# Designing a minibinder against a Pseudomonadota pyridoxamine 5'-phosphate oxidase N-terminal domain-containing protein

Target sequence: MNARGPGPDRAAIAAMLAAHHTLTLATCRDSLPWAATVFFASDADFNLYFVSDRRTRHAQDMAACPEVALAIDADPDGWHAVRGLQVAGTATLVAGTDRPRVLALYLEKFASVKALFEQPRSADEKIIASRLQHTDFWCVRPDYIRLVDNSKGFGFRIEWRPGGATAASPG

Starting binder: SSEAEEELKAYHRVAKEKGPEIKRYLKEFMLSFIERNKDEFMPGAKERLENADFDELLGDEYDDEEFIRLFRRRR

Predicted starting complex, target first:
């Protein structure tokens, strides 16, 4: 029997998710693509969570067509600095009884980066609670993840699929 | 045991695992949740949570079922 922690390829994906605070979500309805940038949190299974009002175009797109893609990048200043995640997955609303868990993941990520709340020392729990209490959380469950990392050689990539399978390609 | 009770128990379960800053945020969410669902909980449930020793409610003597009994609506 193999006792396993995350392999180095899985750890590289986890590190990218932990290091970044926004993703660009690509949605599609009636063959019309759309893109929106959202703040996100993630869990150990690489599910990606974000808040969006049901009236936003990307939320309406996801409700009609749950298959989505997304990217997580830095803005690199050269070829050797290119590094990012490309994800294909399925978007669903977070169920009420799972919402407290997702909310805690989200708050843990964003409470530690107080600049994201537009105040250097925000501790006003009532304002934060009021803003989040009525907004839906969405989950993207990944069906496929590619990590591109040119710092490990031009075109280096890691691929991941459900069930924990990963494959690394030198380029 | 209603959907509202299950969600409030989920808040309790999650809050037990978190540090003080997240606990404070989660308390505010629990208060807001009770108010939005006040017909699902005992009269005065929000005030009861506001006035309670929250660290005690998150302690070893309160599992989910002991916790929810404090807020459960009677007939």

All structures and binding effects here are computed predictions, untested by experiment.

## Round 1

What do E21R and F29Y do in the binder's second helix?

Result: The pair is favored by the calculation and becomes the working design. Position 21 trades a salt bridge with target Lys114 for glancing contact with Ala111 and Glu125. Tyr29 keeps phenylalanine's packing against target Leu103, Leu107, Ala129, Leu132 and Gln133, while its hydroxyl adds hydrogen bonds to the Ile128 and Ala129 backbone. Neither mutation can be credited alone.

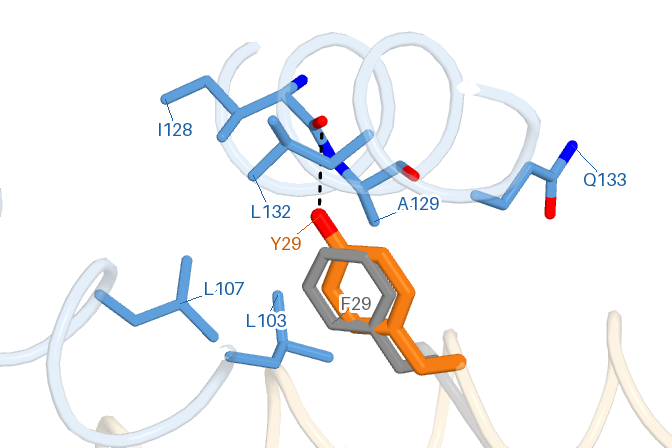
F29Y, with the old side chain gray, the new one orange, and target residues including Leu103, Ile128 and Ala129 blue. Throughout, dashed lines are the polar contacts of just the one model drawn; only those that persist from model to model count as bonds in the text.

## Round 2

How do E6D and E7A fare in the first helix?

Result: The calculation strongly disfavors them. Position 6 only grazes target Thr97 either way, but Ala7 gives up glutamate's packing against target Gly96 and Pro100. Binder Arg24 also loses its salt bridge to target Glu125.

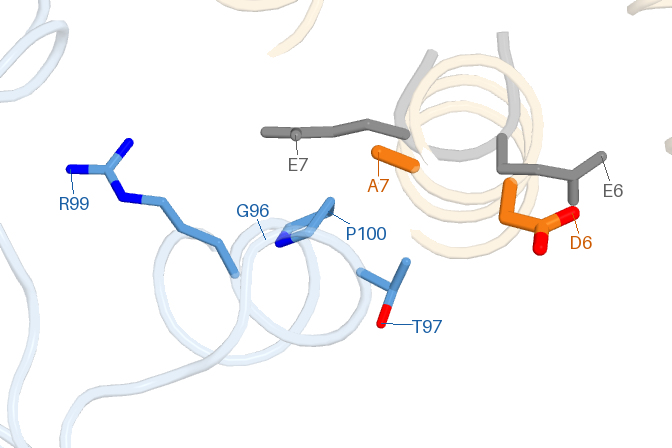
E6D and E7A near target Gly96, Thr97 and Pro100.

## Round 3

What about E7I alone?

Result: This mutation is favored and joins the working design. Packing moves from target Gly96 and Pro100 to Gly96 and Thr97. A branched hydrophobic side chain may cover this patch better than glutamate or alanine, even though some second-helix contacts are lost.

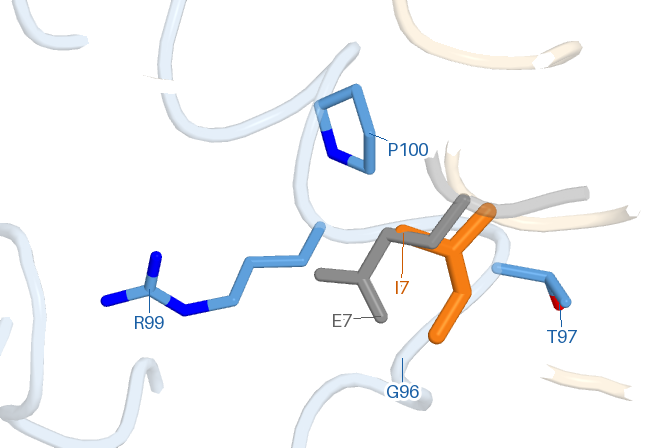
E7I beside target Gly96, Thr97 and Pro100.

## Round 4

What follows from R21H?

Result: It is strongly disfavored. Arginine brushes target Ala111, whereas histidine finds no steady partner and the binder shifts position. Arginine's reach or charge may matter more than its light contact suggests.

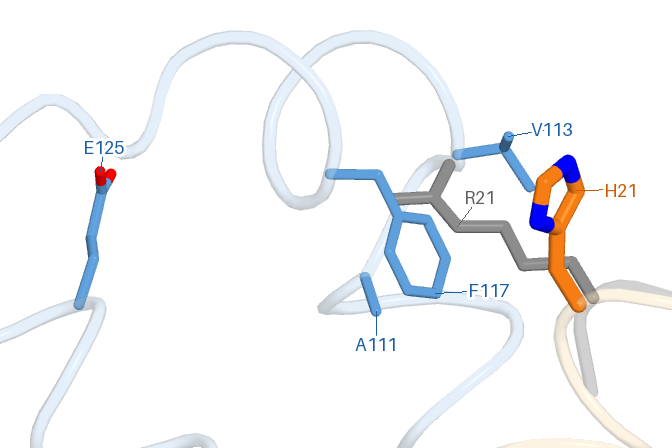
R21H near target Ala111 and Glu125.

## Round 5

How does the second helix respond to I22L and R36Y?

Result: The calculation disfavors the pair by a wide margin. Position 22 still packs against target Leu107 and Glu108, and position 36 against His134, so the contacts leave the drop unexplained.

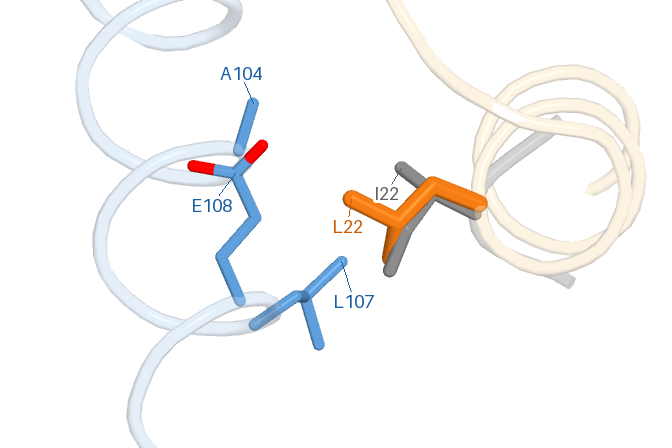
I22L beside target Leu107 and Glu108.

## Round 6

What happens with Y11F in the first helix and R21K in the second?

Result: Together they are disfavored. Phe11 keeps tyrosine's contact with target Pro100 and adds Leu103, while Lys21 skims Ala111 as arginine does. Ring and charge both survive, and the contacts reveal no clear cause.

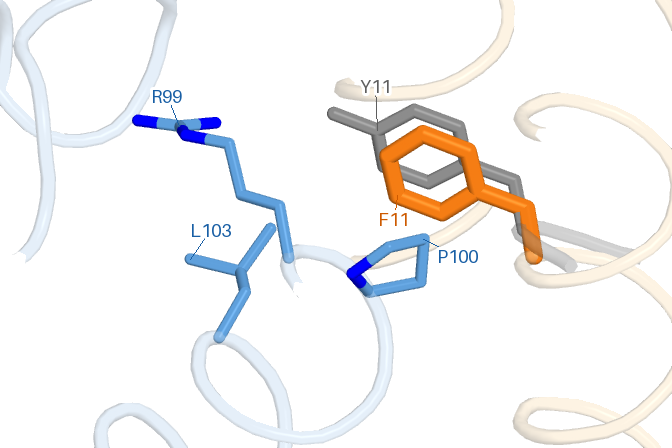
Y11F beside target Pro100 and Leu103.

## Round 7

What does I22A do?

Result: It is heavily disfavored. Isoleucine rests against target Leu107 and Glu108, but alanine only grazes Ser112 and Val113 in a displaced pose. Binder Lys18 loses its salt bridge to target Glu108, suggesting that Ile22 helps seat the whole binder.

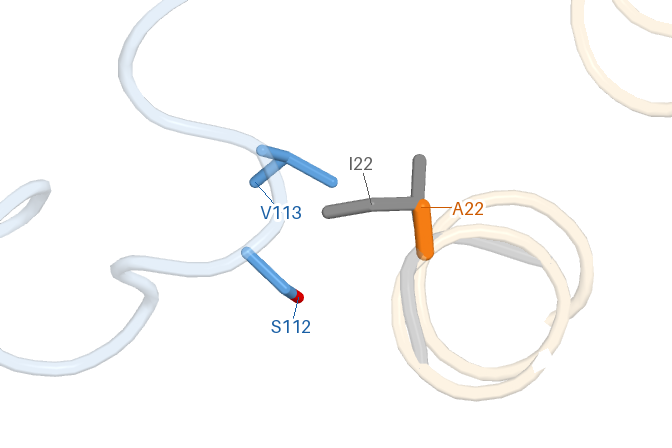
I22A near target Ser112 and Val113, with the old binder laid onto the new pose.

## Round 8

How do A10L and Y11I fare in the first helix?

Result: The calculation strongly disfavors them. Both original residues lie against target Pro100, and the variant has no reliable predicted placement. Crowding by leucine or loss of the aromatic ring could be responsible.

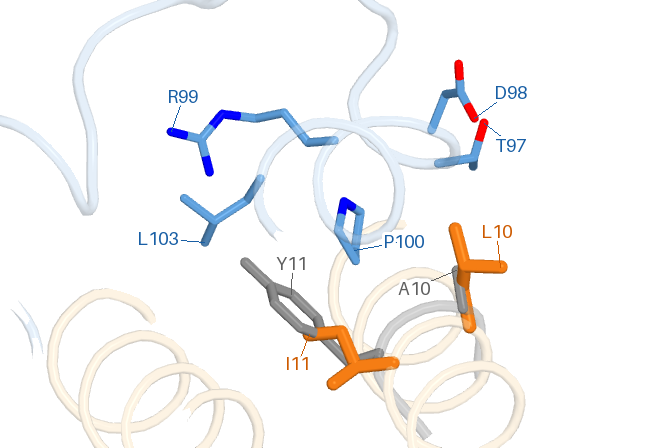
A10L and Y11I around target Pro100 and Leu103.

## Round 9

What comes of Y25L, in the second helix?

Result: It is favored, and the working design adopts it. Tyr25 by now only skims target Leu107, whereas leucine packs against Leu107 and Glu125. Binder Tyr11 and Leu26 gain contact with target Leu103, and Tyr29 with Leu107. The smaller hydrophobic side chain may let both helices settle closer.

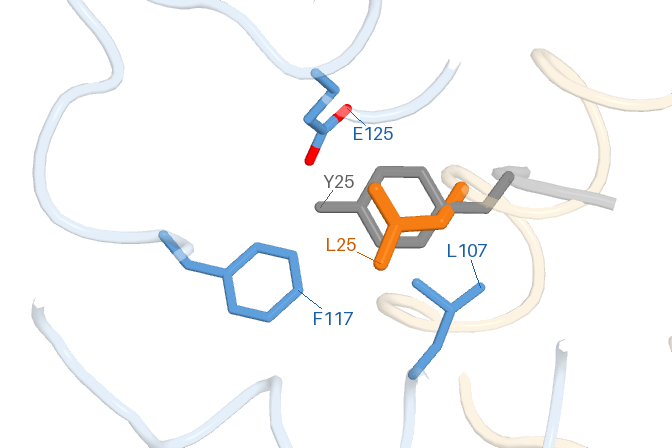
Y25L among target Leu107, Phe117 and Glu125.

## Round 10

What about L25S at the same position?

Result: The calculation disfavors it. Serine forms a hydrogen bond with target Glu118 but abandons Leu107 and Glu125, and binder Tyr11 loses target Leu103. The polar contact apparently cannot replace leucine's packing.

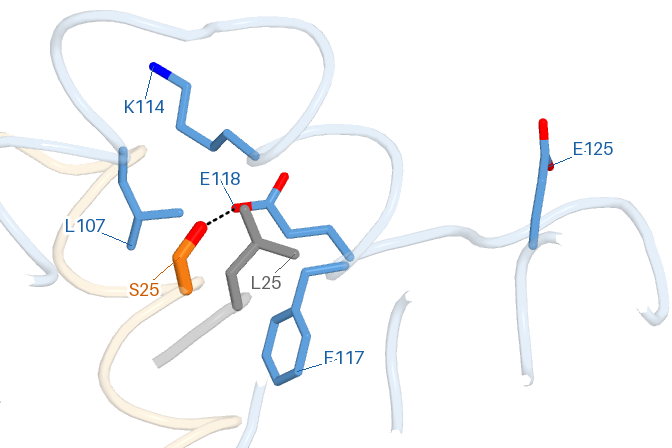
L25S near target Leu107, Glu118 and Glu125.

## Round 11

How is I22N received?

Result: It is strongly disfavored. Isoleucine's fit against target Leu107 and Glu108 gives way to a complex that cannot be modeled with confidence. A polar amide probably suits the hydrophobic Leu107 poorly.

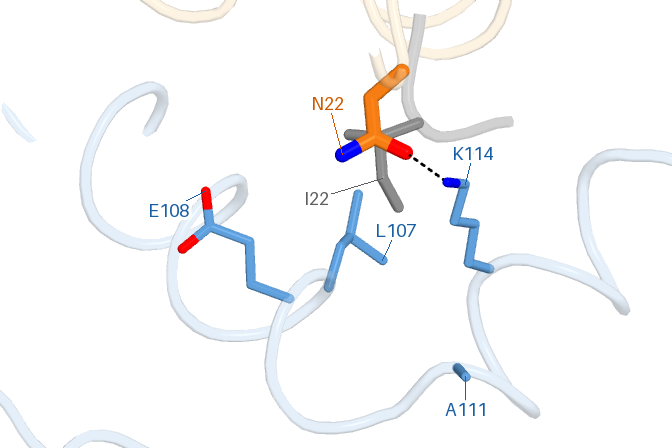
I22N near target Leu107 and Glu108.

## Round 12

What do R24M and R36Y do in the second helix?

Result: The pair is sharply disfavored. Arg24's salt bridge to target Glu125 disappears, as does Arg36's light contact with Gln133 and His134. Neither uncharged replacement finds a steady partner, though their separate costs are unknown.

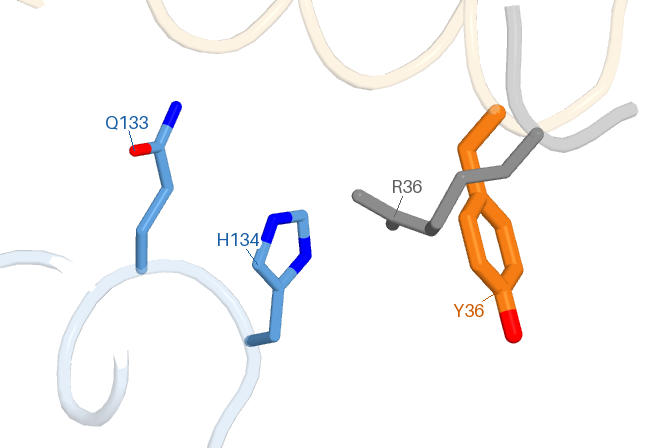
R36Y near target Gln133 and His134.

## Round 13

What happens when I22V accompanies Y29K?

Result: The calculation strongly disfavors this combination. Both original residues pack against target Leu107, and the variant yields no dependable pose. Valine offers less bulk, while lysine brings a charge to the patch around target Leu103 and Leu132; either could hurt.

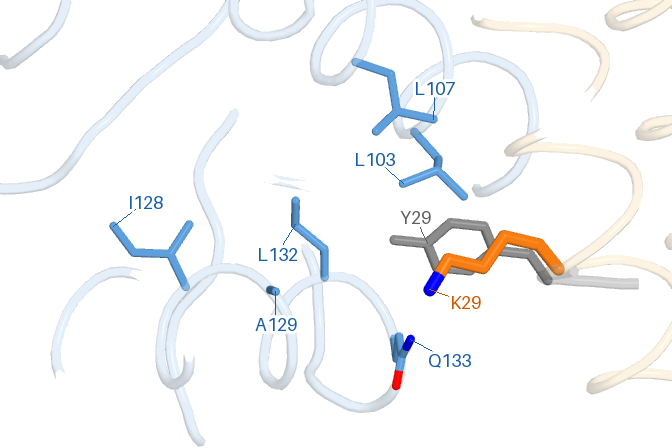
Y29K near target Leu103, Leu107 and Leu132.

## Round 14

How does L25Q compare with the working design?

Result: It is disfavored. Glutamine keeps target Leu107 but loses Glu125, and binder Tyr11, Tyr29 and Ser32 each shed a contact. As with serine, a polar side chain seems to support the surrounding packing less well.

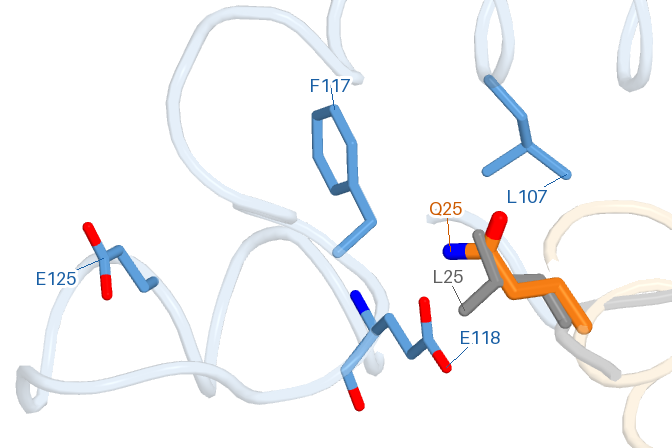
L25Q beside target Leu107 and Glu125.

## Round 15

What does E3H, early in the first helix, do alongside I22L?

Result: The two are disfavored by the calculation. His3 grazes target Thr97, where glutamate grazes Gly96 too. Leu22 adds target Ala104 to Leu107 and Glu108, and binder Arg24 and Leu25 reach target Glu118. However, binder Leu26 loses target Leu103 and Tyr29 loses Ala129, so new contacts need not mean a better design.

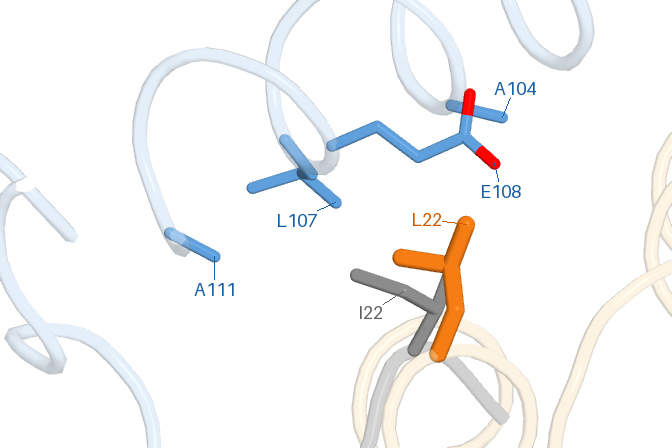
I22L beside target Ala104, Leu107 and Glu108.

## Round 16

What about E3K alone?

Result: The calculation disfavors it. Glutamate's faint contact with target Gly96 and Thr97 vanishes, and binder Leu26 comes away from target Leu103. The charge reversal may contribute, but such slight local contact explains little.

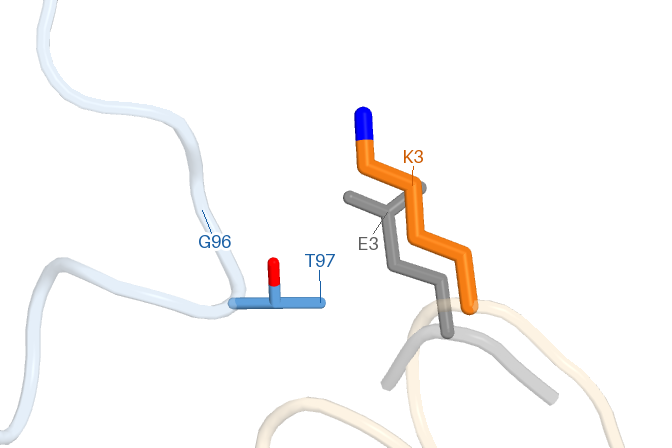
E3K near target Gly96 and Thr97.

## Round 17

How do L26K and S32A fare in the second helix?

Result: They are heavily disfavored. Leu26 packs against target Leu103 and Ser32 hydrogen-bonds to target Gln133; with both replaced, the binder's placement becomes uncertain. A charge beside Leu103 and the missing hydroxyl are both plausible causes.

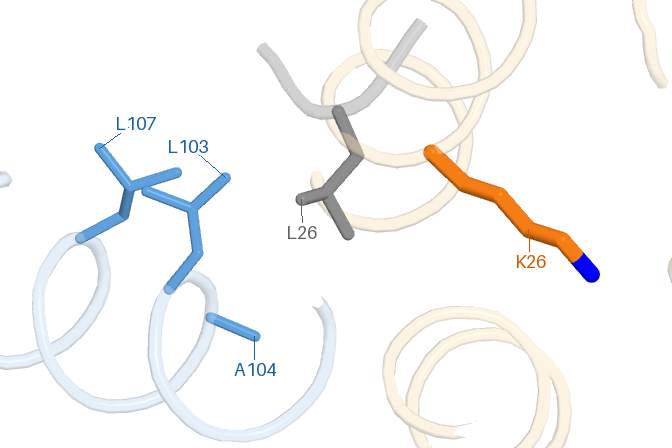
L26K near target Leu103 and Leu107, with the variant laid onto the earlier design's pose.

## Round 18

What follows from I7V with L26Y?

Result: The calculation strongly disfavors the pair. Val7 retains target Gly96 and Thr97. Tyr26 keeps Leu103, adds packing against Pro100, and hydrogen-bonds to the Pro100 and Ala104 backbone. Yet binder Tyr11 loses target Leu103, and Leu25 and Tyr29 lose Leu107, perhaps because the larger ring props the interface open.

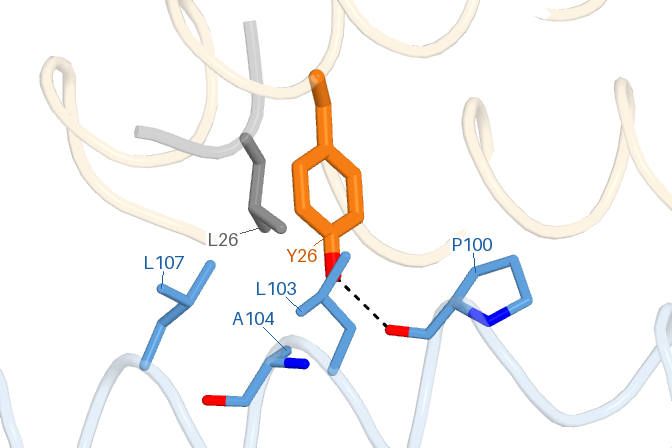
L26Y among target Pro100, Leu103, Ala104 and Leu107.

## What the target wants

The best design is the one from round 9, carrying E7I, E21R, Y25L and F29Y. It is strongly favored over the start, with a confidently predicted interface.

Final binder: SSEAEEILKAYHRVAKEKGPRIKRLLKEYMLSFIERNKDEFMPGAKERLENADFDELLGDEYDDEEFIRLFRRRR

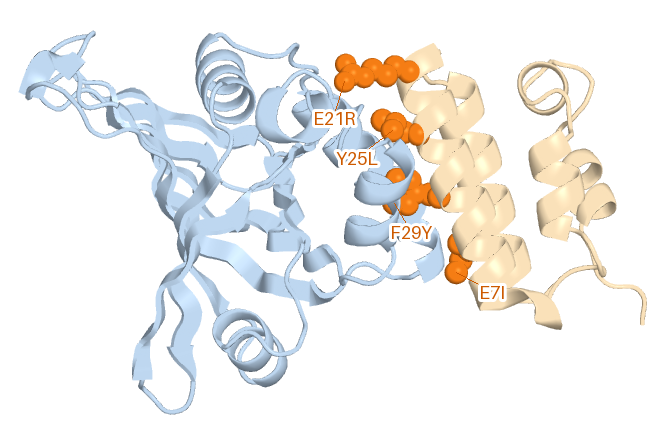
The final complex, with the target pale blue, the binder pale orange, and side chains that differ from the start as orange spheres.

The predictions favor a hydrophobic center over target Leu103 and Leu107, built from binder Ile22, Leu25, Leu26 and Tyr29, whose ring extends to target Leu132. Isoleucine is preferred at 22, where every variant with a replacement fares worse, and leucine at 25 beats tyrosine, serine and glutamine. In the first helix, Ile7 covers target Gly96 and Thr97, while small Ala10, aromatic Tyr11 and Val14 surround target Pro100.

Around this center, the modeled interface uses polar partners: binder Lys18 with target Glu108, Arg24 with Glu125, Ser32 with Gln133, and Arg21 with the Ala111 backbone.

The calculations argue against shrinking position 22, putting polar side chains at 22 or 25, and using histidine at 21 or lysine at 3. Paired mutations suggest, less certainly, avoiding charge at 26 or 29 and extra bulk at 10 or 26.